Nanobody design against competence protein TfoX

This site on competence protein TfoX from Pararhodobacter marinus mixes aromatic and other nonpolar side chains with lysines, an arginine and a glutamate, spread over strands and loops. A binder has to cover the oily parts without cutting the charged groups off from water or a polar partner.

Target sequence: MASSAETVAFMREQLSGAGMVEAKRMFGEWGLYLDGKFIGVICDDTLYLKDLPGARAAFPEAETAPPYPGAKPALVASPLLDEPERLCRVARAVWDDLPVPRPKTPRKKP

Starting nanobody (VHH), numbered sequentially rather than by an antibody scheme: QVQLQESGGGLVQPGGSLRLSCAASGTIDSFGYMGWYRQAPGKERELVASISYFGRTKYAESVEGRFTISRDNVKNTLYLQMNSLKPEDTAMYYCRDEDYGSWGQGTQVTVSS

Backbone model:
Amino acid sequence: MASSAETVAFMREQLSGAGMVEAKRMFGEWGLYLDGKFIGVICDDTLYLKDLPGARAAFPEAETAPPYPGAKPALVASPLLDEPERLCRVARAVWDDLPVPRPKTPRKKP
Amino acid sequence: QVQLQESGGGLVQPGGSLRLSCAASGTIDSFGYMGWYRQAPGKERELVASISYFGRTKYAESVEGRFTISRDNVKNTLYLQMNSLKPEDTAMYYCRDEDYGSWGQGTQVTVSS
């Protein structure tokens, strides 16, 4: 189930203090990227961030849940949508635990 | 620059099995989406299987039930387990970073008696 474009735009706005936020439509979900790194997904109008040590430390009370049945559990970050400063700190903490950003290399457009 | 390196191809009889591996220059735990493609001589490269970071998979109809895509974050490797191989599976197989479109060099799979 795809999240509405309005919901995705709102979530991107609340995360914008963390850096450049992109959402890419993938497999009926939205892949969420911050400054070139994959940090989570938006699935069924719910924001999920990777469950990594820095993010867990920044949001220790977070619920973990799979974004869809059988999936790897993620931090449920939707409760932080009305706290954008904290949301951005948690998103940044995910980013800090990931390797350097991969460069974009578009080869051609059809 | 992301580097992807496939291995595990070879010659196998019909009905046999192979497991392809794709090593990435970074940890694959940072990759949101990855895939395996194949290209037979004279044909266009086509999707075989894909997998998301959280484990959602998709397969081409021609391989469903026979091939299994998986990822191992400890070994930093993407896999394609290929069972019940048929001559029509003969192709060069490529690993792809679906986030940004980087390709590996390919590994040849040949299914012949």

All structures and binding changes here are computed predictions, and none is confirmed by measurement. Each step mutates the binder's running best, initially the starting sequence.

Step 1. The call for S52->T in CDR2 is that predicted binding is sharply down. Binder S52 lies against target F27 and hydrogen-bonds to target Y68. Threonine keeps the hydroxyl but adds a methyl group, which may crowd the space between these rings. The mutant yields no reliable complex in which to check this.

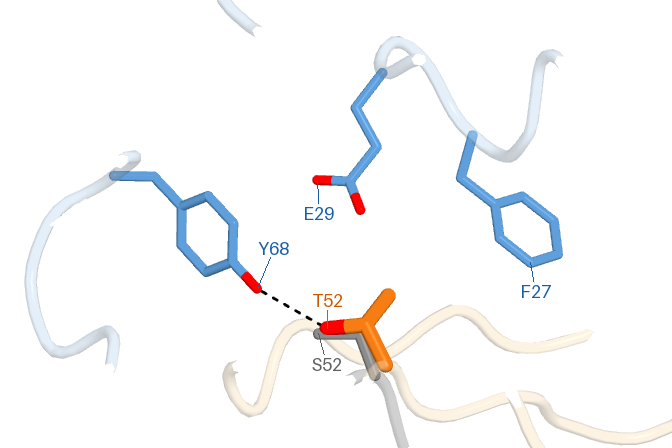
S52->T near target F27, E29 and Y68, with the old side chain gray, the new one orange and target residues blue. Dashes in these pictures mark polar contacts in a single prediction; the text counts only contacts that most of the models share.

Step 2. The Y33->F variant, in CDR1, is predicted to bind far less avidly than the running best. Binder Y33 rests on target M26, F27, E29, G31 and F38 and hydrogen-bonds to E29. Phenylalanine lacks only the hydroxyl, yet its placement on the target is uncertain, suggesting that the bond to E29 helps anchor the interface.

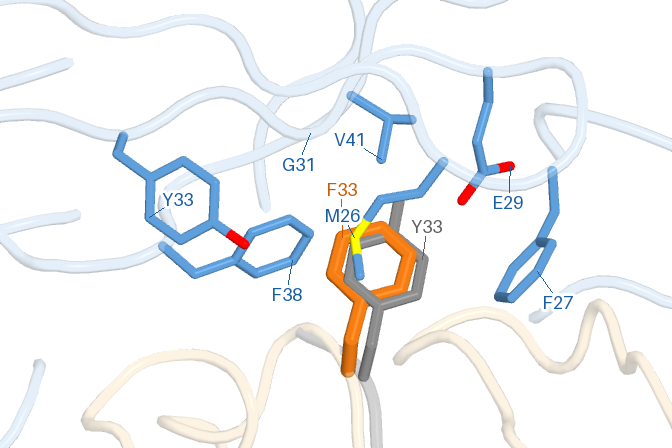
Binder Y33->F with target M26, F27, E29, G31 and F38.

Step 3. The binder carrying I51->N in CDR2 is predicted to outperform the running best by a wide margin. Either side chain only grazes target F27, so direct contact does not explain the gain. Nearby, the binder's G55 backbone gains a hydrogen bond to target Y68, and binder K58 settles against F27, perhaps because the loop sits differently. I51->N is carried forward.

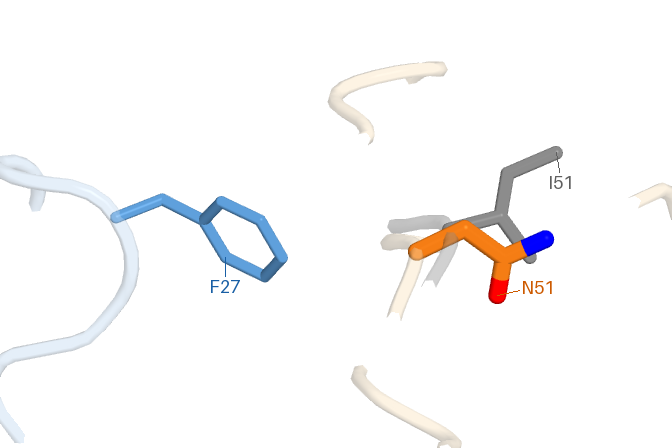
I51->N beside target F27.

Step 4. For G32->F/G55->L, the computed call is a steep fall in binding. Binder G32 in CDR1 skims target F38, while G55 in CDR2 bonds to target Y68 through its backbone. No dependable complex emerges. Large side chains could clash or restrict backbone shapes that glycine allows, but either mutation might be responsible.

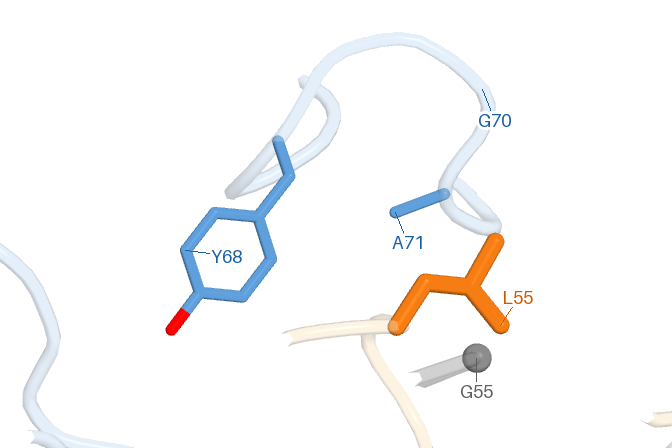
G55->L near target Y68, G70 and A71.

Step 5. The S30->T/S50->W variant is predicted to bind more avidly than the running best. In CDR1, T30 keeps serine's contact with target P99 and adds a hydrogen bond to target R102. In CDR2, the broad ring of W50 covers target M26 as well as F27, a plausible match for these nonpolar side chains.

Packing on F27 is rearranged: binder L47 joins in, while binder Y33 and R56 let go. R56 instead bonds to the F27 backbone and touches target G28, and binder Y100 loses its packing on target G36. Both mutations are carried forward, with their separate contributions unknown.

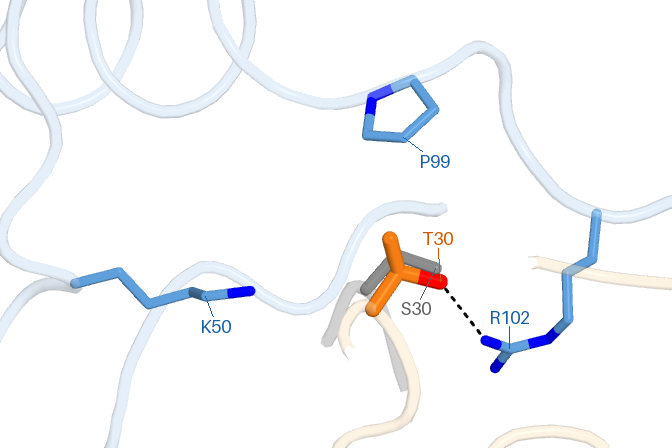
S30->T with target K50, P99 and R102.

Step 6. Carrying Y33->R/D99->S, the binder is predicted to fall far short of the running best. Arginine replaces the ring that sits on target M26, G31 and F38 and bonds to E29. Serine removes the charge of CDR3 residue D99, which pairs with target R102 and also hydrogen-bonds to target K24 and the target's own Y33. The model cannot place this variant with confidence, and either loss could explain that.

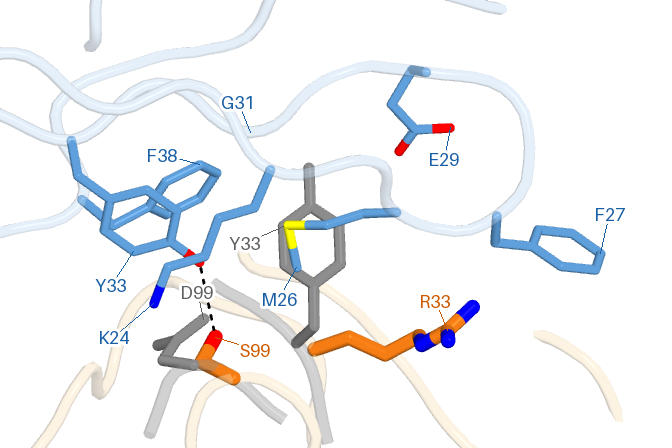
Y33->R/D99->S with target K24, M26, E29, Y33 and F38.

Step 7. The call for F31->L/Y53->F is that modelled binding is down. Binder F31 in CDR1 lies against target R102, whereas leucine finds no lasting contact. Binder V2 and D97 also lose R102, and R56 leaves target G28. In CDR2, F53 retains tyrosine's packing on target F38, K50 and K72, which casts suspicion on position 31.

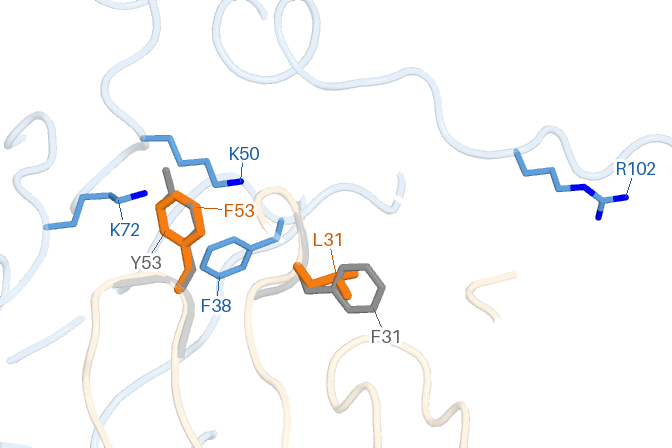
F31->L/Y53->F with target F38, K50, K72 and R102.

Step 8. The variant with F31->L alone is predicted to bind less avidly than the running best. Leucine gives up target R102 and merely brushes target F38. Binder V2 again loses R102, and R56 loses its hold on the target's F27 backbone and G28. This mutation is thus enough to lower predicted binding, probably because an aromatic face suits arginine's flat, charged end better than a branched aliphatic group does.

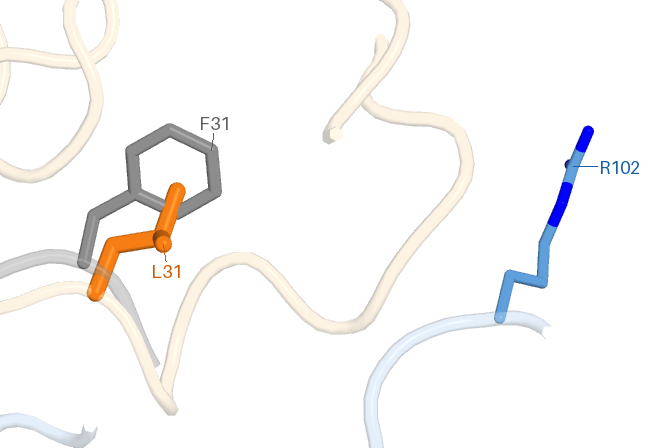
F31->L beside target R102.

Step 9. The binder carrying D99->I is expected to underperform the running best badly. Isoleucine cannot reproduce aspartate's salt bridge to target R102 or its side-chain hydrogen bonding near target Y33 and K24. No trustworthy complex results, consistent with this polar spot needing a well-placed carboxylate.

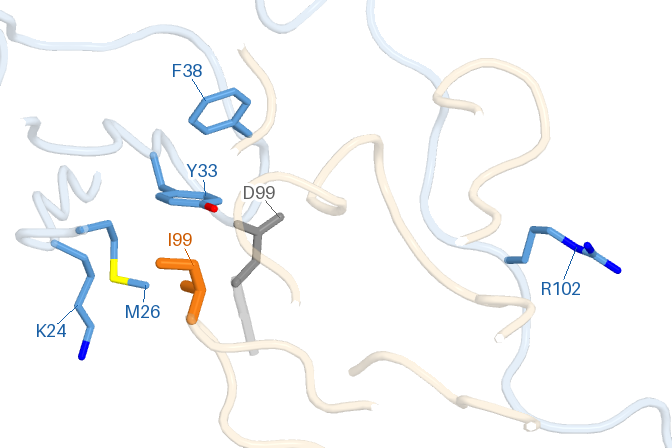
D99->I with target K24, M26, Y33, F38 and R102.

Step 10. For D97->N in CDR3, the call is that predicted binding is flat. The neutral amide loses aspartate's salt bridge to target R102. Binder V2 and F31 also leave R102 and R56 loses its bond to target F27, while binder T30 gains a backbone hydrogen bond to target K50. The D97 salt bridge appears dispensable, and the running best is unchanged.

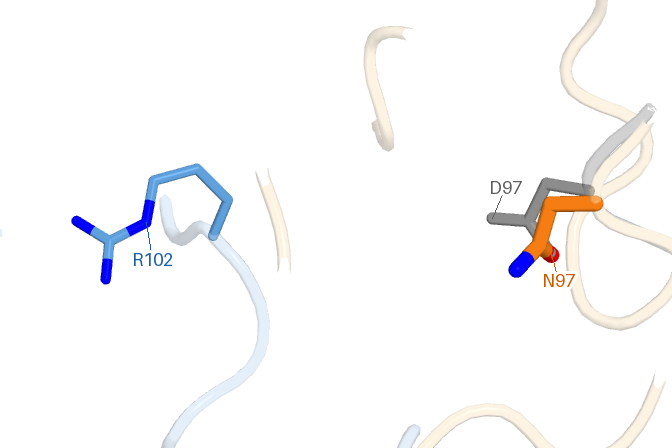
D97->N beside target R102.

Step 11. The G26->Y variant, in CDR1, is expected to bind about as well as the running best. Glycine has no consistent contact, whereas tyrosine reaches target P101, and binder Y100 regains packing on target G36. However, binder F31 and D97 lose target R102, and R56 loses target G28. The gains and losses may cancel, and the mutation is not kept.

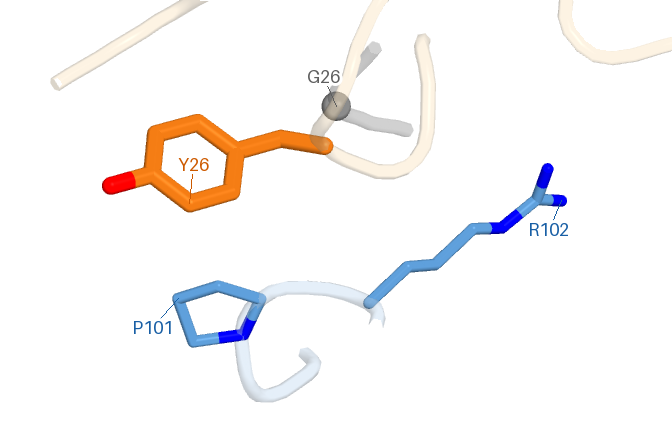
G26->Y with target P101 and R102.

Step 12. With F31->Y/G55->A, the binder is predicted to match the running best. Y31 preserves aromatic packing on target R102. A55 loses glycine's backbone bond to target Y68 and only grazes it. Binder Y53 gains a hydrogen bond to target K72, while V2 leaves R102 and R56 leaves G28. These modest substitutions seem tolerated together, but neither is retained.

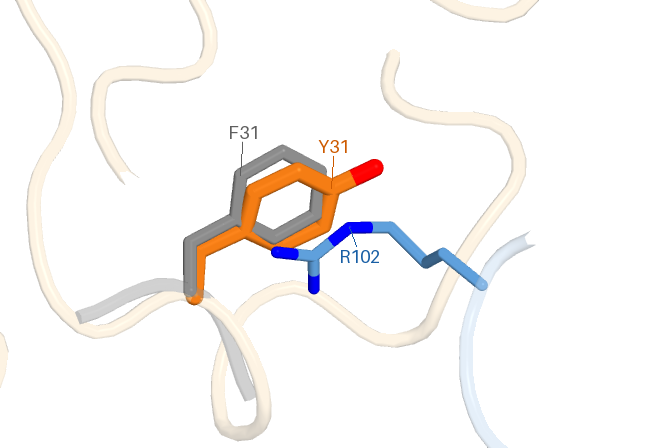
F31->Y beside target R102.

Step 13. The call for G55->S/D99->E is that computed binding is far down. Like alanine, S55 loses the backbone bond to target Y68, and here too binder Y53 gains a bond to K72 and R56 leaves G28. E99 still touches target Y33 but loses the hydrogen bonds to it and K24, along with the R102 salt bridge. Glutamate's extra length probably misplaces the charge, though serine may share the blame.

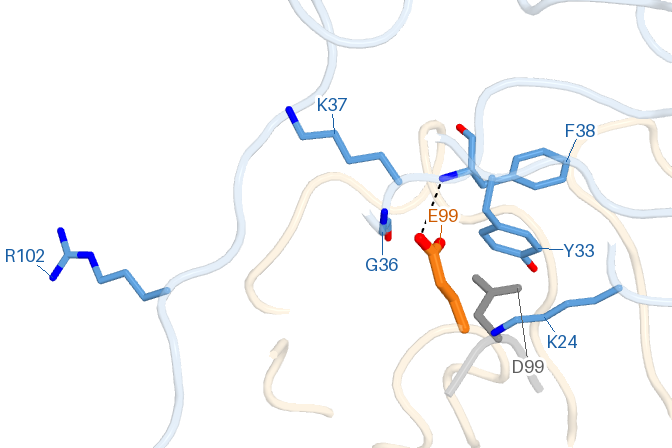
D99->E with target K24, Y33, F38 and R102.

Step 14. The E98->V variant, in CDR3, is predicted to bind much less avidly than the running best. Glutamate makes only glancing contact with target K24 and M26, and valine packs against M26. Binder F31 loses target R102, and R56 loses its F27 bond and G28 contact. Similar losses cost little in steps 10 and 11, so they hardly explain this drop. Glutamate may support the loop's shape or complement nearby positive charge.

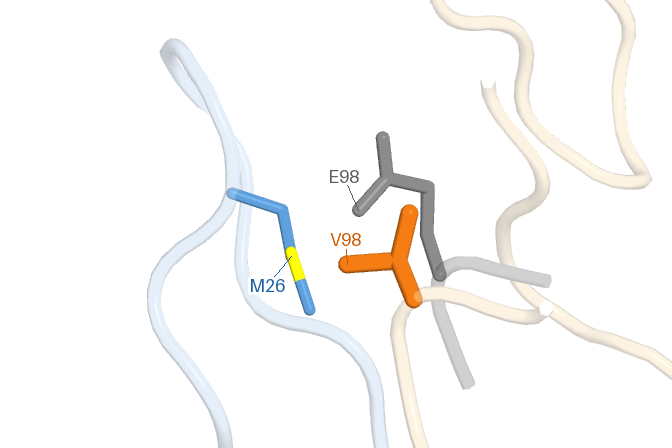
E98->V beside target M26.

Step 15. The binder carrying Y33->H is predicted to trail the running best by a long way, and has no well-defined position on the target. Histidine is aromatic and can hydrogen-bond, but it is shorter than tyrosine. It probably cannot both cover target M26, G31 and F38 and reach E29.

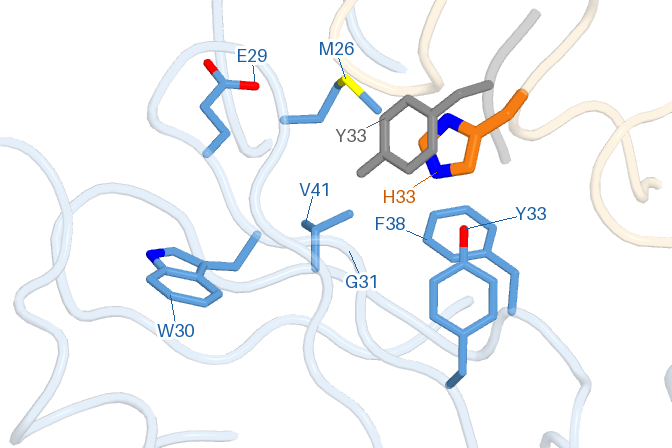
Binder Y33->H with target M26, E29, G31 and F38.

Step 16. For F31->Q/Y53->E, the call is a large drop in predicted binding. Q31 abandons target R102 and just brushes F38. E53 still touches F38, forms salt bridges with target K50 and K72 and adds a backbone bond to K72, but the ring's packing along those lysines is gone. Binder F54, V2 and R56 lose packing on target Y68, R102 and G28, respectively. The new charge pairs evidently do not offset the combined losses, which cannot be assigned to one mutation.

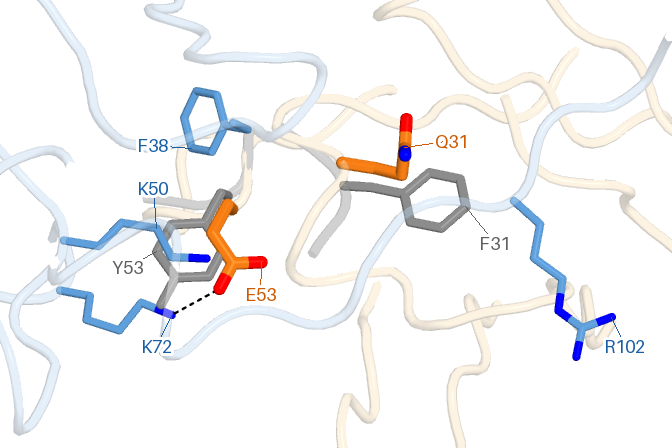
F31->Q/Y53->E with target F38, K50, K72 and R102.

The best design overall comes from step 5 and carries S30->T/S50->W/I51->N. Its interface is modelled with confidence, and it is predicted to bind far better than the starting nanobody.

Final sequence: QVQLQESGGGLVQPGGSLRLSCAASGTIDTFGYMGWYRQAPGKERELVAWNSYFGRTKYAESVEGRFTISRDNVKNTLYLQMNSLKPEDTAMYYCRDEDYGSWGQGTQVTVSS

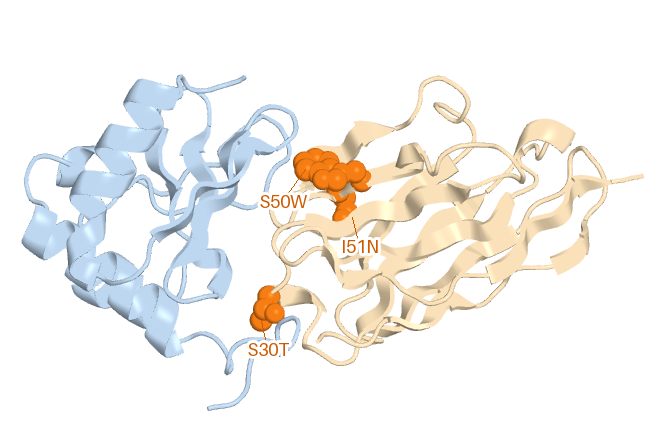
The final complex, with the target pale blue, the binder pale orange and side chains that differ from the start as orange spheres.

Against this target, the predictions favor aromatic packing supported by precisely placed polar groups. Binder position 33 calls for tyrosine, covering target M26 and F38 while bonding to E29. Position 99 calls for aspartate, beside target K24, Y33 and R102. Position 31 favors an aromatic ring against R102, and E98 is best kept despite its slight contact.

In CDR2, the models favor a small serine at 52 by target Y68, asparagine at 51, and tryptophan at 50 over target M26 and F27, the last tested only with T30. Binder Y53 lies along target F38, K50 and K72. F54 and R56 are untested but well connected, with F54 nestled among target F38, V41, P67 and Y68 and R56 paired with E29.

The predictions argue against even conservative swaps at binder 33 and 52, against replacing D99, and against adding bulk at 32 and 55 together. Positions 26 and 97 appear more forgiving, and an added contact or salt bridge is no guarantee of better predicted binding.